Reshaping a nanobody against a peptidase A2 domain-containing protein

Our starting design is a nanobody that sits against a patch of strands and loops on a peptidase A2 domain-containing protein from TACK group archaea. The structures and outcomes here are computed predictions that no experiment has checked.

The target: MKCTLELADEYEYLKEDYVEPYPVVSIRLHRRELKGVIAVNALVDTGFDGALILSRSLGDYISRYVEPDGFEELDAAWIGIPCDVYVVNVQIDGRWFRVKSYLPRAGDLGTIVGRILLNKVYICLRGPERKLYFAKTPPSKSRR

The starting nanobody, numbered sequentially along its chain: EVQLVESGGGLVQAGGSLRLSCVASGITLKNNLLAWYRQPPGNERDWVATIVLEDLNYADSVKGRFTVSRDNAKNTLYLQMNSLEPEDTATYYCWDQDHDIWGQGTLVTVSS

Modelled complex:
């Protein structure tokens, strides 16, 4: 069975030593205090029940300009991970969303997008090709 | 008090044009992520356009017909709507995404 949606933006899986290639997408991040937009690559992780985890480097950059909006424990790997929370604007598939992002207080999980954002886009994973595509939103109603 | 107020809505014939304004008070719009949404009668709010700094993004249904812009001196967000169709009939809302503040909406009715 193939995807029947019209495919648009193409992304290649990221290949690193000692791991299977994994799907990444380019996202953009904004908060008014940063006075700019930051582009980063993020792991597509359908197993993450939130919107965004910040890498150490990205989170450290944001924290220079923005005080945390809160503190939460993130459930990962059967433990609670203490995180600072930053409310940010994230662009995925050309559309901006306001979401919580989690910066672990210790360690570095990398930049990860989860289901809160992934459930807002149409995405096609073509694993044998090591490619990922966004698909266009189907029209809700045709005027034809 | 922080407030967004839309204006410029009204009745227009298909093929016509309207310009919507969203004036902010109590906040400065310059660096904010700003958006237009619309809610057709009996439906959910749909995204229309977003502007942040020099980046503009549009829903496919309005590309080429609608233009979003911002005038920092007037602290105002605009939506220029051209080639209007009956499907564009909706209440239009502006949204300051950074502050999570919505305007009250302005009704646009496009007659055939």
């Amino acid at each position: 069975m193939k995807c029947t949606l019209e495919l648009a933006d193409e992304y290649e899986y990221l290949k690193e030593d000692y791991v299977e290639p994994y799907p990444v997408v380019s996202i953009r991040l904004h908060r008014r205090e940063l006075k700019g937009v930051i582009a980063v690559n993020a792991l597509v992780d359908t197993g993450f029940d939130g919107a965004l985890i910040l890498s150490r480097s990205l989170g450290d950059y944001i924290s220079r300009y923005v005080e945390p909006d809160g503190f939460e424990e993130l459930d990962a790997a059967w433990i609670g991970i203490p995180c600072d929370v930053y409310v940010v604007n994230v662009q995925i598939d050309g559309r901006w969303f306001r979401v919580k992002s989690y910066l672990p207080r210790a360690g570095d999980l990398g930049t990860i997008v989860g289901r809160i954002l992934l459930n807002k886009v149409y995405i096609c994973l073509r694993g044998p090709e090591r490619k990922l595509y966004f698909a266009k939103t189907p029209p809700s109603k045709s005027r034809r | 008090e922080v407030q967004l107020v839309e204006s410029g809505g009204g009745l227009v014939q298909a093929g016509g044009s309207l310009r919507l304004s969203c004036v902010a008070s109590g906040i400065t719009l310059k660096n904010n992520l700003l958006a237009w949404y619309r809610q057709p009668p009996g439906n959910e709010r749909d995204w229309v356009a977003t502007i942040v700094l020099e980046d503009l993004n549009y829903a496919d249904s309005v590309k080429g017909r609608f233009t979003v812009s911002r005038d920092n001196a007037k602290n105002t967000l605009y939506l220029q709507m051209n080639s209007l169709e009956p499907e564009d009939t909706a209440t239009y809302y502006c949204w300051d995404q950074d502050h999570d503040i919505w305007g009250q909406g302005t009704l646009v009715t496009v007659s055939s």

The binder's Leu33, Thr50, Val52 and Gln97 gather around the target's Trp96. Its CDR1 and CDR3 loops meet at the target's Arg32, while its Asp55 and Asp100 form salt bridges with the target's Arg28 and Arg98. This is our first working design, and every mutation is in the binder.

We begin in CDR3. The Asp98→Ser/Asp100→Gly mutant is predicted to bind far less avidly than the working design. Asp98 had hydrogen-bonded to the target's Asn89 and Arg32 backbone, and Asp100 had paired with its Arg98. The model cannot place the mutant reliably, plausibly because this arginine-rich surface needs at least one of those acids.

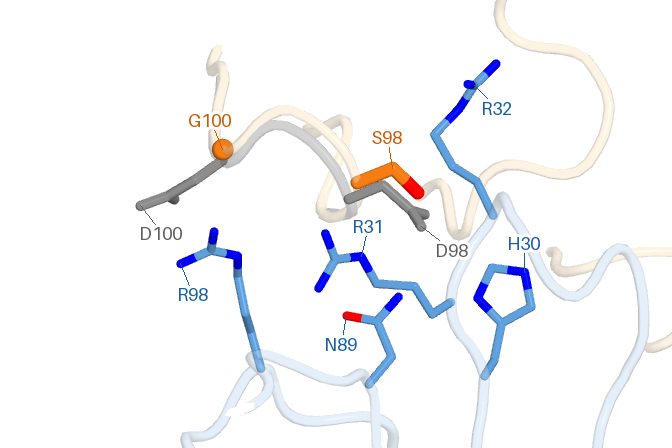
Asp98→Ser/Asp100→Gly overlaid on the earlier pose near target Arg32, Asn89 and Arg98, with old side chains gray, new ones orange and target residues blue. Throughout, dashed lines are the polar contacts of just the one model drawn; the text goes by what most predictions agree on, which may be fewer bonds.

With Asn31→Asp/Gln97→Asn in place, the binder is predicted to underperform the working design badly. Asp31, in CDR1, gains a salt bridge to the target's Lys35 but leaves its Arg32, as do the binder's Asp98 and His99. Asn97 still hydrogen-bonds to the target's Asn89, yet seems too short to lie across its Trp96, Phe97 and Arg98 as glutamine does.

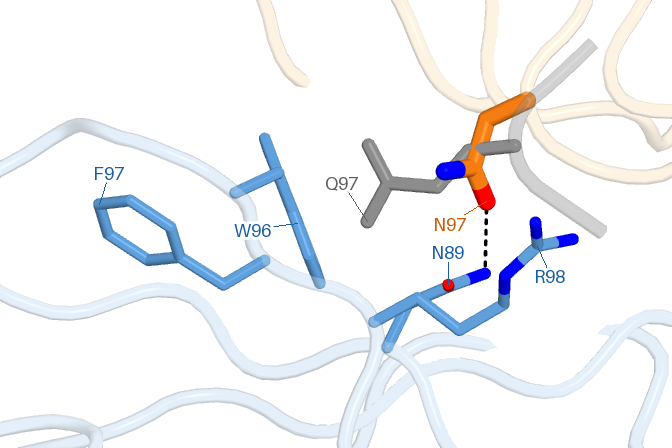
Gln97→Asn beside target Asn89, Trp96, Phe97 and Arg98.

Under Asn32→Trp/Leu33→Val/Asp55→Ser, the modelled interface becomes much weaker. Asn32 had hydrogen-bonded to the target's Arg32, Leu33 had rested on its Asn89 and Trp96, and Asp55, in CDR2, had paired with its Arg28. No dependable pose emerges, so we cannot apportion the loss.

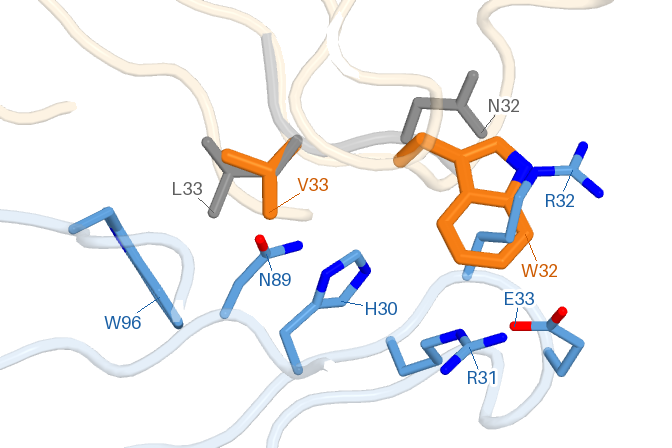
Leu33→Val and Asn32→Trp overlaid on the earlier pose near target Arg32, Asn89 and Trp96.

For Leu33→Met/Asp55→Pro, the expected effect on affinity is strongly detrimental. Again the docking is uncertain. Methionine keeps position 33 hydrophobic, whereas proline cannot pair with the target's Arg28 and constrains the backbone, making it the likelier suspect.

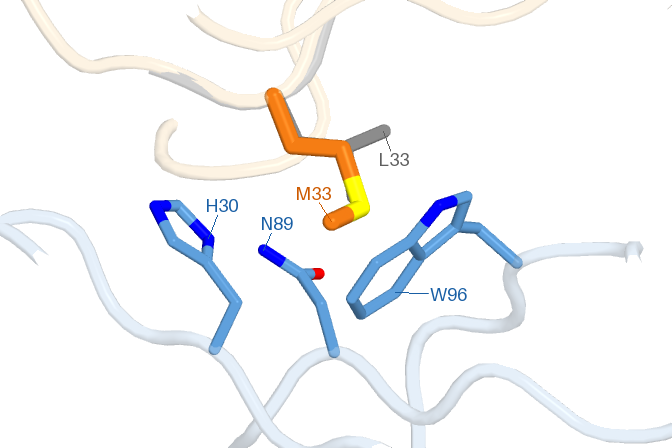
Leu33→Met overlaid on the earlier pose near target His30, Asn89 and Trp96.

In the model, Asn32→Pro/Leu33→Trp/Asp55→Leu appears to compromise binding severely. With no settled pose, we can only reason from chemistry. Proline cannot make the asparagine's bond to the target's Arg32, tryptophan may crowd its Trp96, and leucine offers its Arg28 no charge.

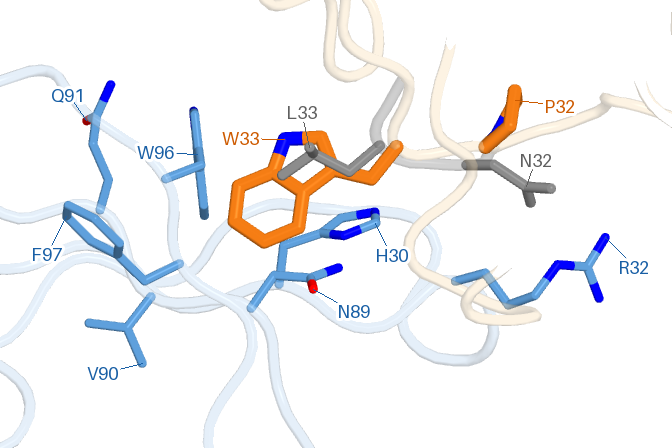
Leu33→Trp and Asn32→Pro overlaid on the earlier pose near target Arg32, Asn89 and Trp96.

The Leu33→Trp/Asp55→Phe/Trp95→Tyr mutant is expected to bind far less avidly. It too lacks a trustworthy pose. The binder's Trp95, in CDR3, had no consistent target contact to lose. These last four rounds all change both Leu33 and Asp55, so the missing salt bridge is a plausible but unproven common cause.

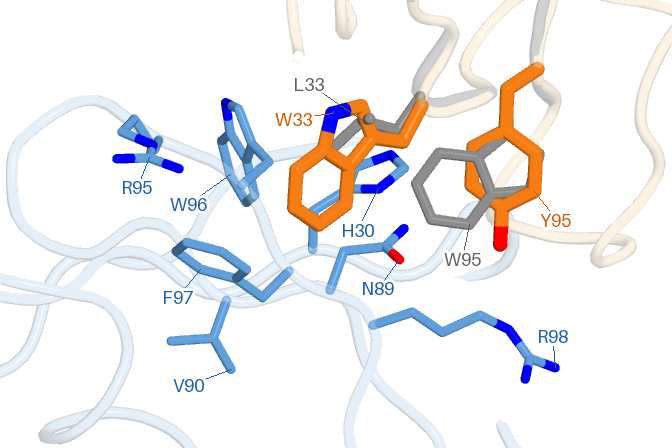
Leu33→Trp and Trp95→Tyr overlaid on the earlier pose near target Asn89, Trp96 and Arg98.

With Gln97→Met in place, the binder is predicted to outbind the working design. Methionine gives up glutamine's hydrogen bonds to the target's Asn89 and Phe97 backbone. It still lies across the target's Trp96, Phe97 and Arg98, and keeps its own backbone bond to that arginine. This largely aromatic patch apparently prefers a long nonpolar side chain to an amide. We carry Met97 forward.

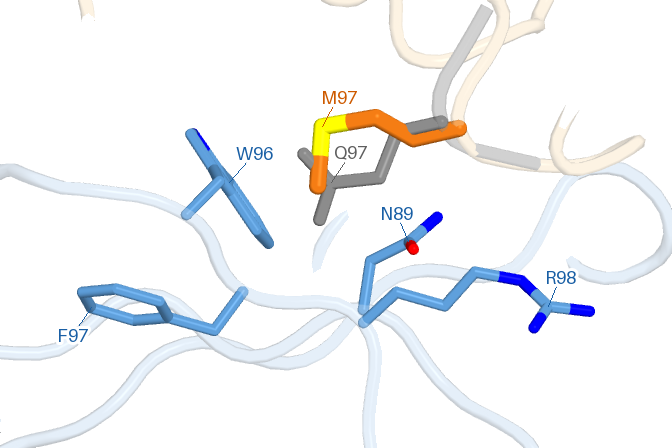
Gln97→Met beside target Asn89, Trp96, Phe97 and Arg98.

Under Asn31→Trp/Val52→Asn/His99→Lys, the predicted interface becomes weaker. Trp31 adds contact with the target's Arg32 and Lys35, and the binder's Glu54 finds its Arg28. But Asn52 only grazes the target's His30 and Trp96, where valine sat snugly, and Lys99 leaves the target's Arg32, perhaps repelled by its charge. The losses seem to outweigh the gains.

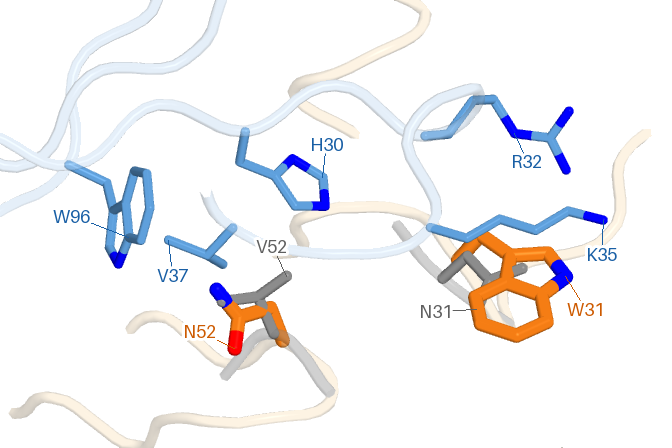
Asn31→Trp and Val52→Asn near target His30, Arg32, Lys35 and Trp96.

For Asn31→Leu/Val52→Leu/Asp98→Tyr, the computed effect on affinity is sharply detrimental. The model finds no convincing placement. Tyrosine probably cannot reproduce Asp98's bonds to the target's Asn89 and Arg32 backbone, and Leu52 may be too large beside its His30 and Trp96.

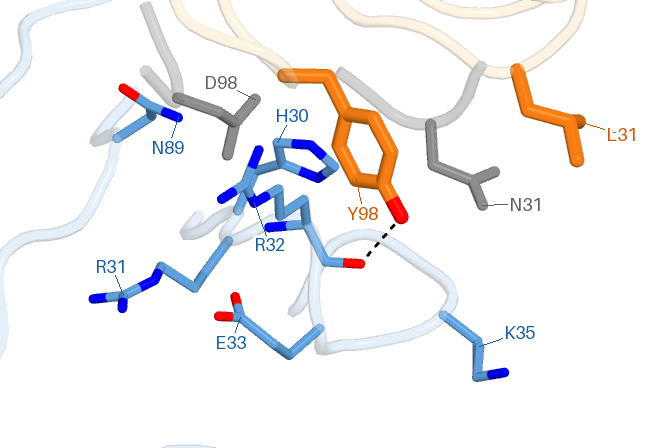
Asp98→Tyr and Asn31→Leu near target His30, Arg32 and Asn89.

In the predictions, Lys30→Arg/Asn32→Ser/Thr50→Arg appears to compromise binding. Arg30 gains a backbone bond to the target's Arg32, and Ser32 preserves the asparagine's hydrogen bond there. Arg50 still touches the target's Trp96, but the binder's Trp47, Val52 and Asn57 lose the target's Arg95, Trp96 and Gln91, respectively. Perhaps the long arginine at 50 pushes that flank away.

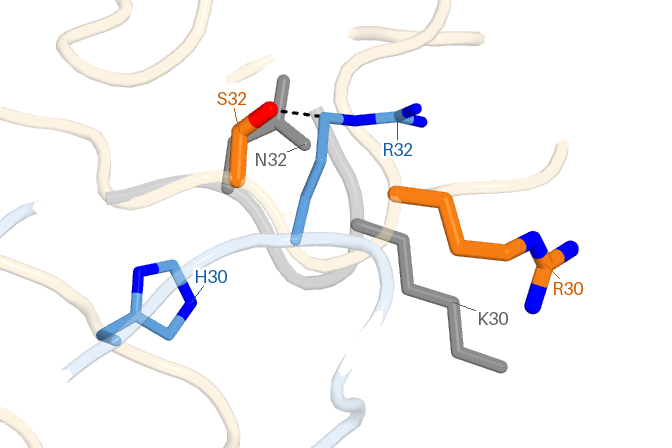
Asn32→Ser and Lys30→Arg near target His30 and Arg32.

The Leu56→Thr/His99→Tyr mutant is predicted to bind more avidly than the working design. Position 56, in CDR2, has no lasting target contact either way. Tyr99 rests on the target's Arg32 as histidine did and adds a hydrogen bond. Aromatic rings pair well with arginine, so tyrosine is the likelier contributor, though it is not tested alone. Both mutations are kept.

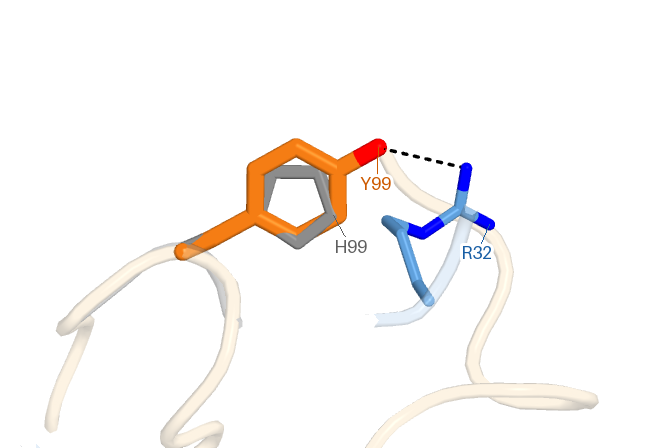
His99→Tyr beside target Arg32.

With Asn32→Thr/Leu33→Thr/Leu53→Met in place, the binder is expected to outbind the working design. Thr32 loses a hydrogen bond to the target's Arg32 but stays against it, and Met53 covers its Gly36 as leucine did. Thr33 keeps its place on the target's Asn89 and Trp96 and now hydrogen-bonds to that asparagine, which may suit this partly polar spot. The binder's Tyr37 also bonds to the target's Arg95, and Met97 reaches its Asn89, although the binder's Asp98 now lies near the like-charged target Glu33. All three mutations go forward and share the credit.

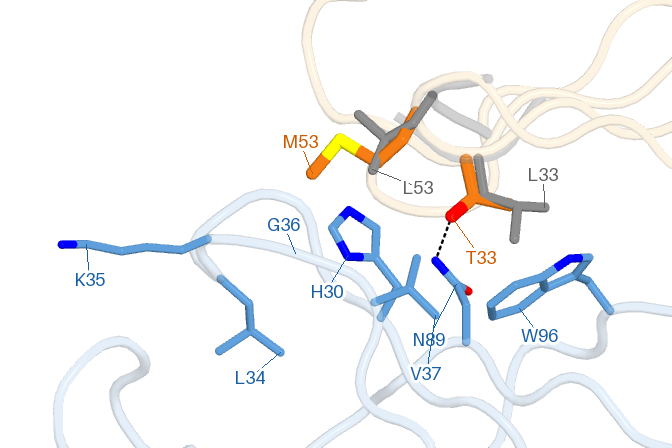
Leu33→Thr and Leu53→Met near target Gly36, Asn89 and Trp96.

Under Met97→Asp, the modelled interface becomes much weaker. Methionine had spanned the target's Asn89, Trp96, Phe97 and Arg98, and aspartate yields no credible pose. Despite the nearby arginine, a short, charged side chain seems a poor fit, echoing the short asparagine we saw here earlier.

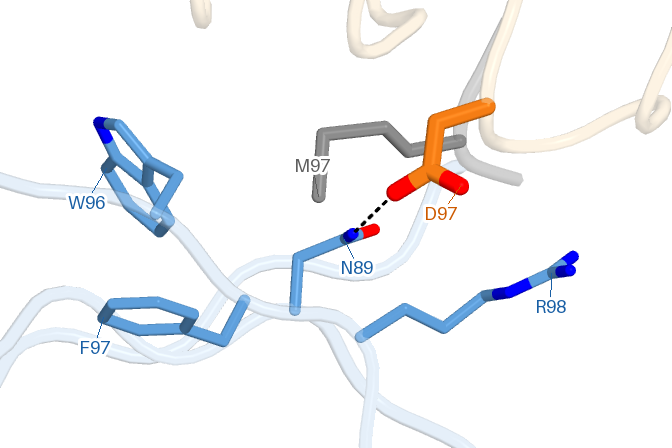
Met97→Asp near target Asn89, Trp96, Phe97 and Arg98.

For Val52→Asn/Tyr99→Lys, the expected effect on affinity is heavily detrimental. The binding mode is unresolved, but the mutations remove valine from the target's His30 and Trp96 and put a positive charge where tyrosine met its Arg32. The same two residues appeared together in an earlier unfavorable round, so their effects remain entangled.

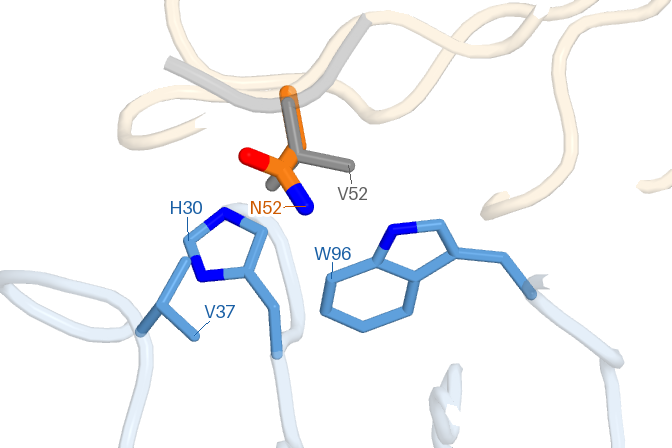
Val52→Asn overlaid on the earlier pose near target His30, Val37 and Trp96.

In the model, Thr50→Ser/Tyr99→Phe appears to be roughly neutral. Ser50 only brushes the target's Trp96, and Phe99 stays on its Arg32 without the hydrogen bond. This suggests the ring at 99 matters more than the hydroxyl. The working design is unchanged.

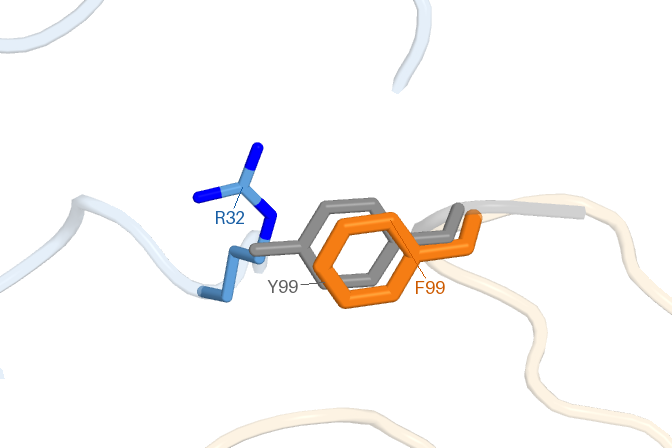
Tyr99→Phe beside target Arg32.

The best design therefore combines Asn32→Thr/Leu33→Thr/Leu53→Met/Leu56→Thr/Gln97→Met/His99→Tyr. It is predicted to bind far better than the start, with a confidently modelled interface.

Its sequence: EVQLVESGGGLVQAGGSLRLSCVASGITLKNTTLAWYRQPPGNERDWVATIVMEDTNYADSVKGRFTVSRDNAKNTLYLQMNSLEPEDTATYYCWDMDYDIWGQGTLVTVSS

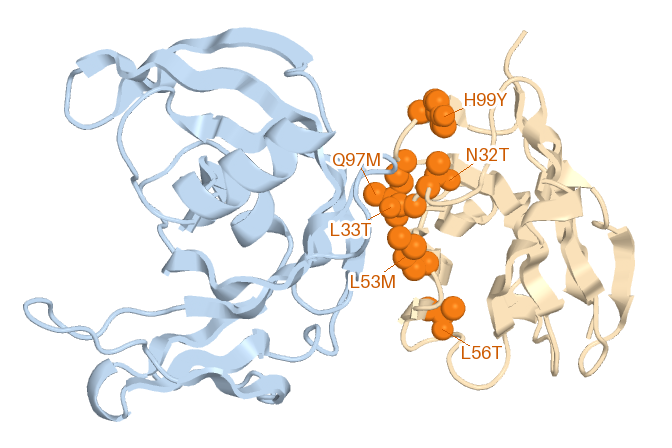
The final complex, with the target pale blue, the binder pale orange and side chains that differ from the start as orange spheres.

So what does this target want? Around its Trp96, the predictions favor a long nonpolar side chain at binder position 97, the best-isolated lesson here, with valine at 52 and a small residue at 50. Threonine at 33 suits the target's neighboring Asn89. Against the target's Arg32, they favor tyrosine or phenylalanine at binder position 99, supported by Asp98. They also favor keeping the binder's Asp55 and Asp100 opposite the target's Arg28 and Arg98.

The predictions argue against short polar or charged residues at binder position 97. More tentatively, since these changes came in groups, they disfavor removing those aspartates or placing lysine at 99, arginine at 50, asparagine at 52 or tryptophan at 33.